Researcher: The target is a thioesterase domain-containing protein from unclassified Veillonella.

Target sequence: MEHRTLLEYFQEHTSSHPFEVLHHVTLKNMSPGHVELDFHSEEQLHSNPRGDVYGGVHLSLSDYLMGLACITLGKQVTTAQINGNFVKSLPKNARIRGVSNVEHKGQSTMVTSCRLYNDMGELVYMGSGTFMVLDDLVLPELPWSLLDEE

Starting minibinder: SEDPADMFDINATIAAIEEALEGDLPPKYRGKLERLLEWARRVPPDQPMMAMVLRQMFRIILDRSREAQAAQ

Modeller: Nothing here is measured in a lab, as both the structures and the effect of each replacement are computer predictions.

Researcher: The first step is R35E. In the binder's third helix, Arg35 rests against target Leu146. What does reversing its charge do?

Modeller: It is predicted to be beneficial, and this design becomes the current lead. Glu35 still rests on Leu146, while binder Ala5 and Pro48 lose contact with target Gln11 and Leu6, respectively. These contacts don't explain the gain.

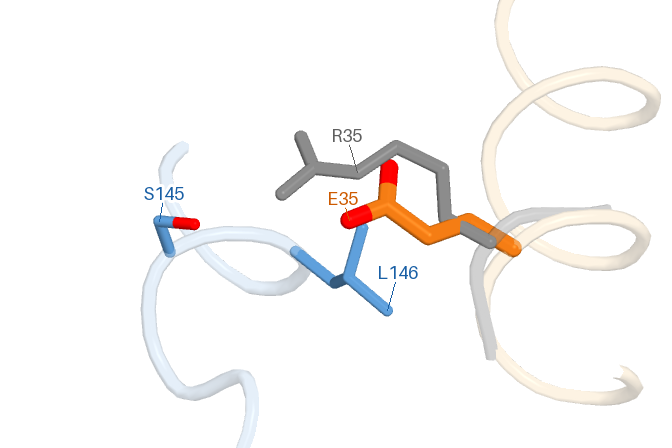
R35E beside target Ser145 and Leu146, with the old side chain in gray, the new one in orange and target residues in blue. In every panel, a dashed line is a polar contact in that particular model; some don't hold up in repeat predictions, and the text doesn't count them.

Researcher: What about P4W with Q47L? Binder Pro4, in the first helix, has no lasting target contact, and Gln47, in a loop, only grazes target Val138.

Modeller: The pair is predicted to be neutral, so neither is kept. Trp4 reaches target Phe19 and Leu47 packs against Val138, while binder Lys32 loses its hydrogen bond to the backbone of target Asp148. Extra hydrophobic contact brings no net benefit here.

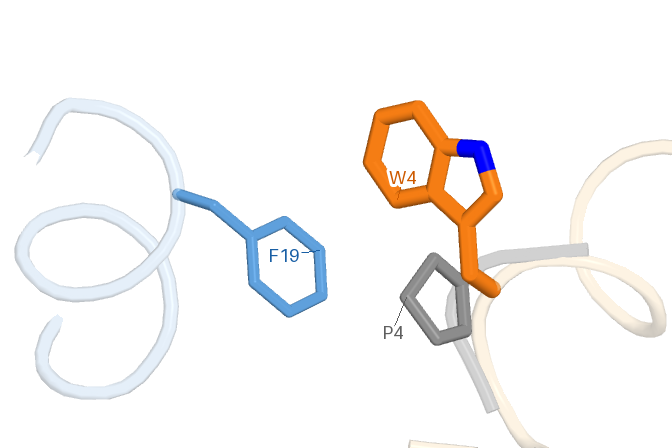
P4W with target Phe19.

Researcher: E35D shortens the binder's glutamate on target Leu146 but keeps the charge. How does that compare?

Modeller: Computed binding holds steady, and Glu35 stays. Aspartate also touches Leu146, so the extra length seems unimportant.

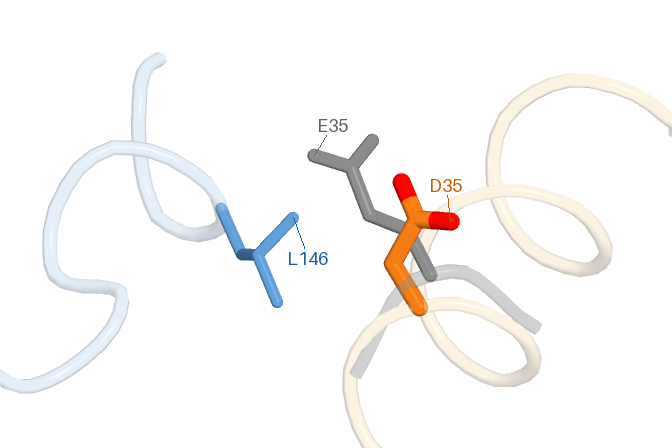
E35D with target Leu146.

Researcher: Now M57W, in the binder's fourth helix. Met57 lies against target Pro143, Trp144 and Leu147.

Modeller: Computed binding goes down sharply. Trp57 keeps those partners and adds target Met30 and Leu142, and binder Met50 picks up target Val138. However, binder Val53 comes away from Leu142 and Trp144, and binder Leu54 from Leu142. The rigid ring probably props apart surfaces that flexible methionine allows to meet.

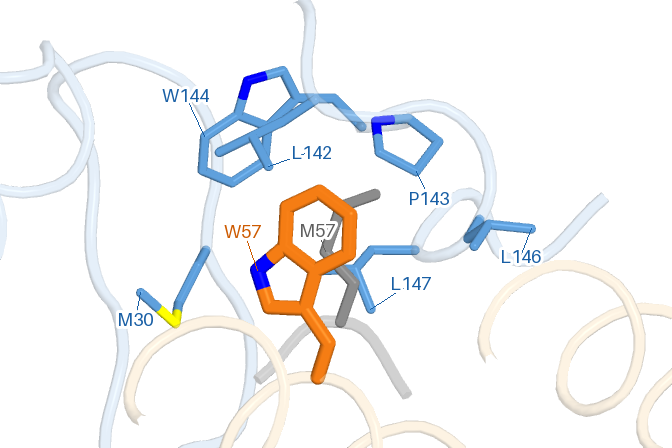
M57W among target Met30, Leu142, Pro143, Trp144, Leu146 and Leu147.

Researcher: And I60Y? One turn along that helix, Ile60 covers the target strand from Leu27 to Met30 and also touches target Leu147.

Modeller: This is predicted to be strongly deleterious. Tyr60 keeps only Leu147, and the binder shifts. Some contacts form elsewhere, but binder Met49, Met50 and Leu54 lose target Leu137, Pro140 and Leu142, respectively. Tyrosine is likely too large for the space beside the strand.

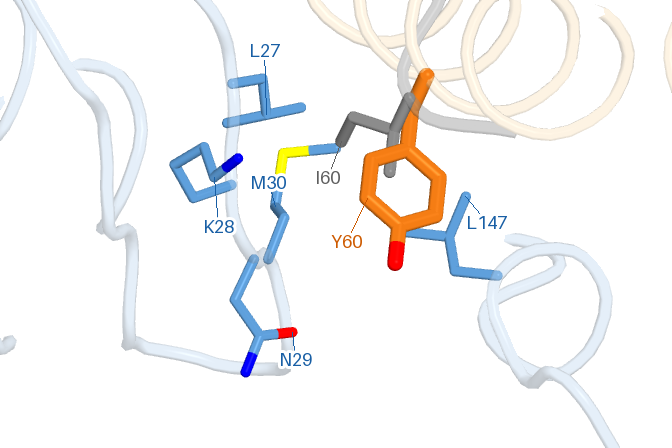
I60Y with target Leu27 to Met30 and Leu147.

Researcher: Binder Glu67, further along the fourth helix, forms a salt bridge with target Lys28. What happens with E67K?

Modeller: Computed binding goes down, so the current lead stands. Lys67 puts a positive charge close to Lys28, and repulsion is the likely cause. Binder Asp63 forms a salt bridge with Lys28 instead, but that doesn't make up the loss.

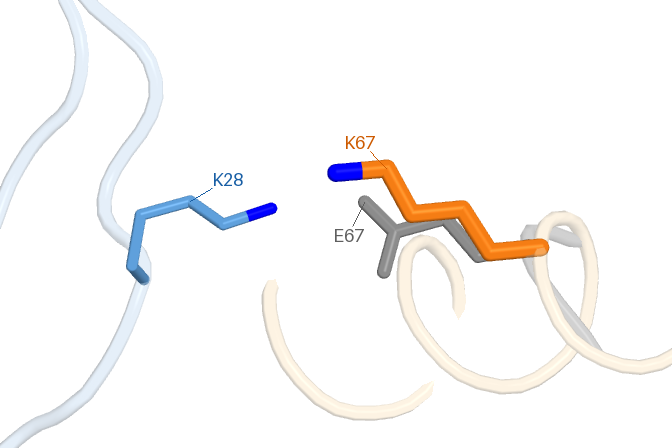
E67K with target Lys28.

Researcher: In the current lead, Asp63 on the same helix just brushes target Thr26. What does D63E give?

Modeller: A neutral prediction, and it isn't adopted. The longer glutamate packs against Thr26, but that contact appears to be worth little.

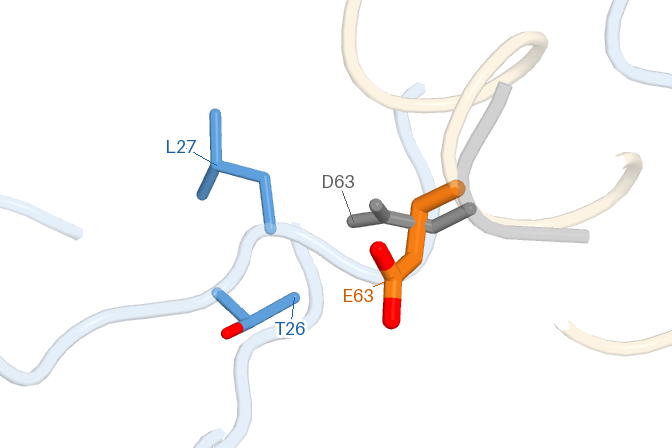
D63E with target Thr26 and Leu27.

Researcher: E67D shortens the binder side chain that bridges to target Lys28. Does that matter?

Modeller: Computed binding is essentially unchanged, and Glu67 remains. Asp67 hardly reaches Lys28, so the salt bridge seems dispensable. Together with the lysine result, this suggests that avoiding a like charge matters more than making the ion pair.

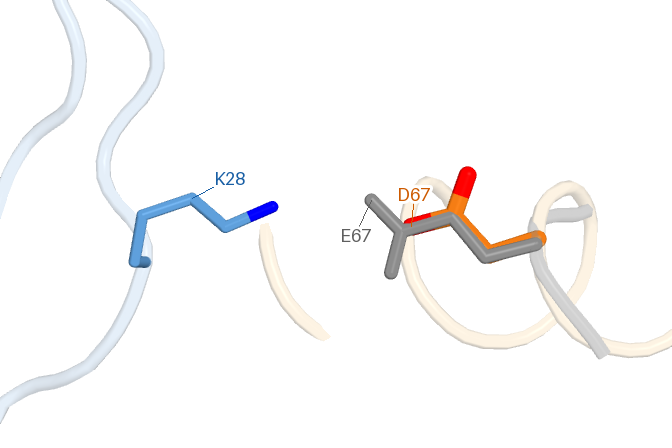
E67D with target Lys28.

Researcher: Next is M49Y, near the start of the binder's fourth helix, where Met49 touches target Ile71 and Leu137.

Modeller: That is predicted to be neutral and is not carried forward. Tyr49 keeps both partners and adds target Gln76. There seems to be room for a ring here, though no reward for one.

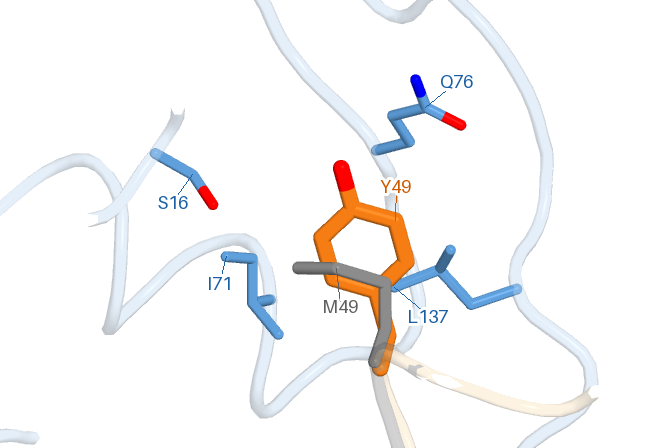
M49Y with target Ser16, Ile71, Gln76 and Leu137.

Researcher: What about L36R with R64M? Leu36, in the binder's third helix, packs against target Leu146. Arg64, in the fourth, hydrogen-bonds to target Asn29 and the backbones of Lys28 and Leu147, and forms a salt bridge with target Glu149.

Modeller: Computed binding goes down steeply. The binder can no longer be placed with confidence, so there are no new contacts to trust. Methionine cannot supply arginine's polar network, and Arg36 brings a charge to a hydrophobic contact. Either could be responsible, and this step cannot separate them.

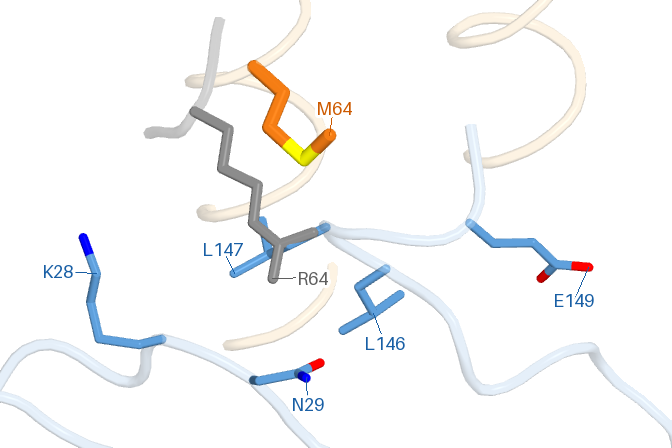
R64M with target Lys28, Asn29, Leu146, Leu147 and Glu149.

Researcher: E35A trims the binder's glutamate on target Leu146 to a methyl group. What is the effect?

Modeller: The prediction is neutral, leaving Glu35 in place. Alanine still touches Leu146. Since glutamate, aspartate and alanine fare alike, the earlier gain probably reflects the removal of arginine more than the arrival of an acid.

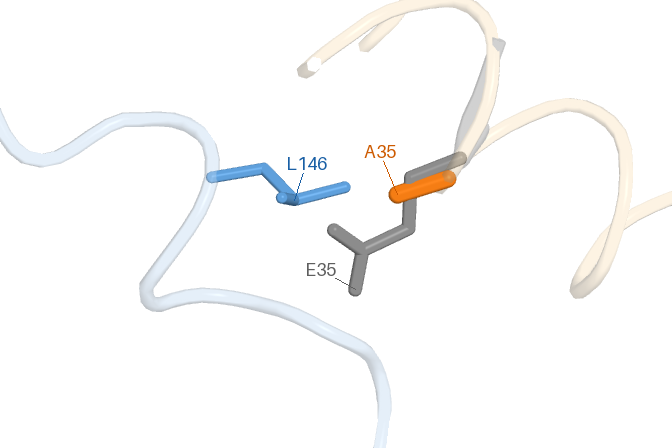
E35A with target Leu146.

Researcher: Now S1R with I60T. Ser1, at the binder's tip, has no regular partner, while Ile60 spans target Leu27 to Met30 and Leu147.

Modeller: Together they are predicted to be strongly deleterious. Arg1 forms a salt bridge with target Glu20. Thr60 touches target Thr26 and Leu147 and hydrogen-bonds to the Leu27 backbone, but gives up Lys28 to Met30. The binder shifts, again losing its contacts with target Leu137 and Pro140. The resemblance to I60Y suggests that isoleucine's shape helps seat the helix, though S1R may contribute too.

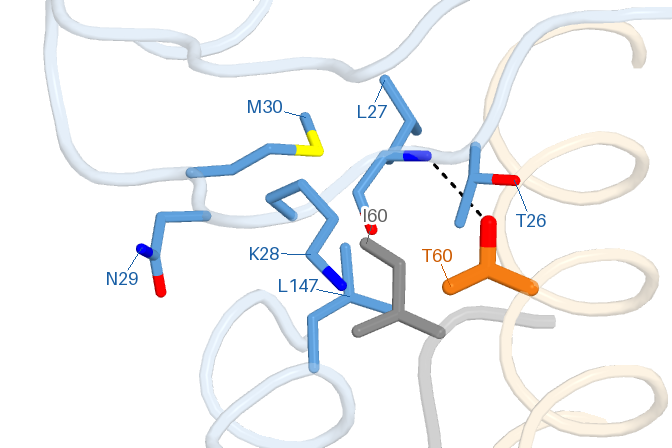
I60T with target Thr26 to Met30 and Leu147.

Researcher: M50T and Q56L are both in the binder's fourth helix. Met50 lies on target Leu139 and Pro140, and Gln56 on target Leu27 and Met30.

Modeller: Computed binding goes up, and both enter the current lead. Thr50 keeps Pro140, drops Leu139 and hydrogen-bonds to the backbone of target Val138. Leu56 keeps both partners and adds target Leu68. Leucine plausibly suits that hydrophobic patch better than a polar amide, and threonine can satisfy a loop's backbone, but neither can be credited alone.

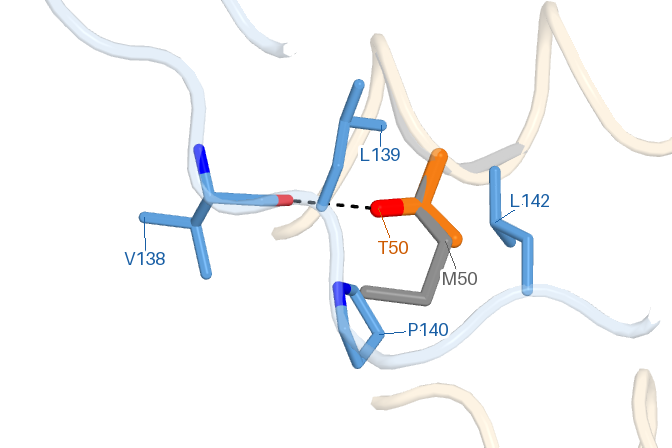
M50T with target Val138, Leu139, Pro140 and Leu142, the old binder laid onto the new pose.

Researcher: What about I61F? Ile61, also in the binder's fourth helix, contacts target Leu147.

Modeller: There is a large drop in computed binding. Phe61 touches target Leu146 as well as Leu147, while binder Trp39 loses target Pro140. The ring may crowd the target's short helix and disturb the loop before it, although the contacts change little for so large an effect.

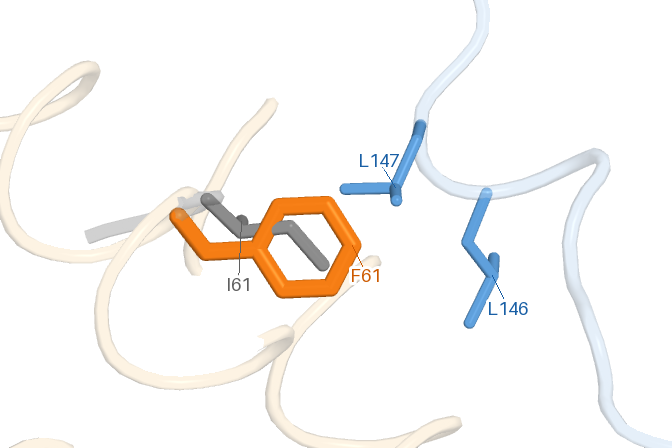
I61F with target Leu146 and Leu147.

Researcher: D63E comes up again, now alongside Thr50 and Leu56. Binder Asp63 still only skims target Thr26.

Modeller: Once more it is predicted to be neutral, so Asp63 stays. Glutamate settles against Thr26 as before, with no evident benefit in either background.

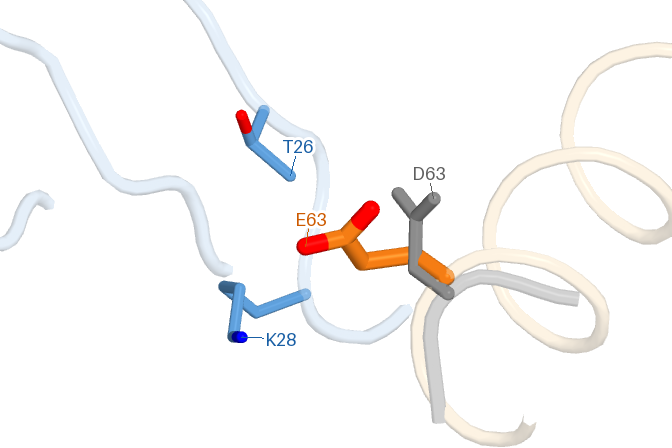
D63E with target Thr26 and Lys28.

Researcher: How do W39F and V53I fare together? Trp39, in the binder's third helix, lies along the target loop from Pro140 to Pro143. Val53, in the fourth, touches target Leu142 and Trp144.

Modeller: They are predicted to be beneficial, and the current lead takes both. Phe39 covers the same loop residues with a smaller ring. Ile53 keeps its partners and adds target Leu139, while binder Thr50 loses its hydrogen bond to Val138. A closer hydrophobic fit around the loop is a plausible reason, but each replacement's share is unknown.

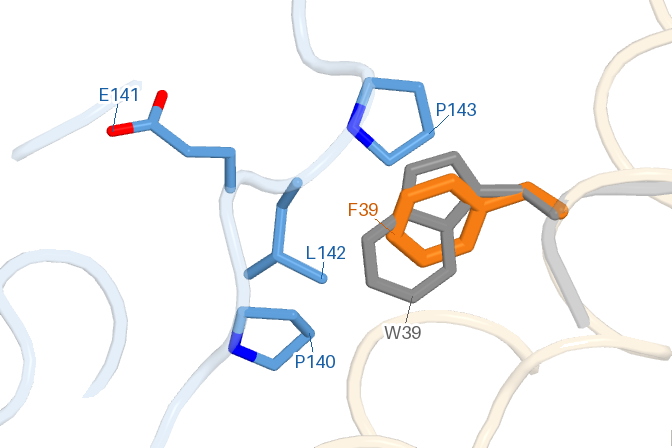
W39F with target Pro140, Glu141, Leu142 and Pro143.

Researcher: And D3S? Asp3 sits in the binder's opening loop, with no consistent target contact.

Modeller: Computed binding stays level, and the replacement is left out. Ser3 finds no steady partner either, which probably explains the indifference.

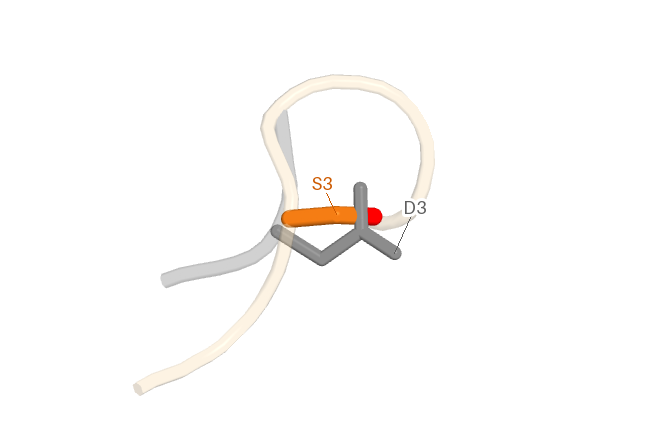
D3S, with the old binder laid onto the new pose and no target residue close enough to draw.

Researcher: Which design is best overall?

Modeller: The one carrying R35E, W39F, M50T, V53I and Q56L. Its predicted binding is far better than the starting design's, and its interface is modelled with confidence.

Final sequence: SEDPADMFDINATIAAIEEALEGDLPPKYRGKLEELLEFARRVPPDQPMTAMILRLMFRIILDRSREAQAAQ

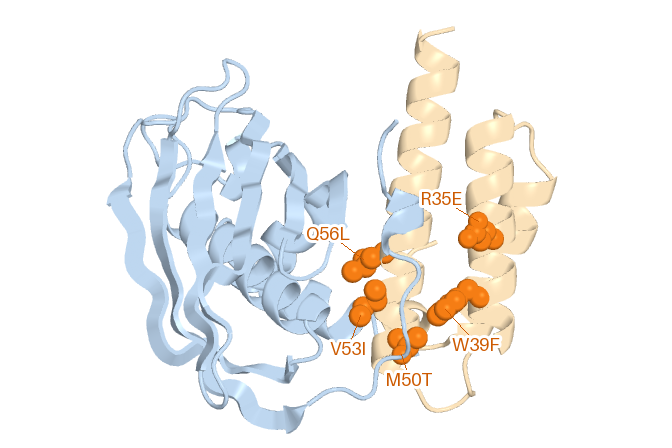
The whole final complex, with the target in pale blue, the binder in pale orange and side chains that differ from the start as orange spheres.

Researcher: What does this target want from a binder?

Modeller: The predictions favor a helix bearing well-fitted aliphatic side chains, lying between the target's Leu27 to Met30 strand and its Leu137 to Leu147 stretch. Binder Ile60 spans the two, Met57 and Ile61 meet target Leu147, Leu56 faces target Leu27, Met30 and Leu68, and Ile53 meets target Leu139, Leu142 and Trp144. From the neighbouring helix, Phe39 covers the target's Pro140 to Pro143 loop and Leu36 rests on target Leu146, while binder Thr50 touches Pro140. Binder Arg64 ties the target's strand to its tail through hydrogen bonds and a salt bridge. It and Leu36 look worth keeping, though they are only ever replaced together.

The predictions disfavor aromatic rings at binder positions 57, 60 and 61, and probably a small polar residue at 60. Position 67 does better with an acid than with lysine opposite target Lys28, and position 35 accepts glutamate, aspartate or alanine in preference to arginine. Positions 3, 49 and 63 tolerate the replacements tried. Added contacts alone do not raise predicted binding, and the fit of the central side chains appears to matter more.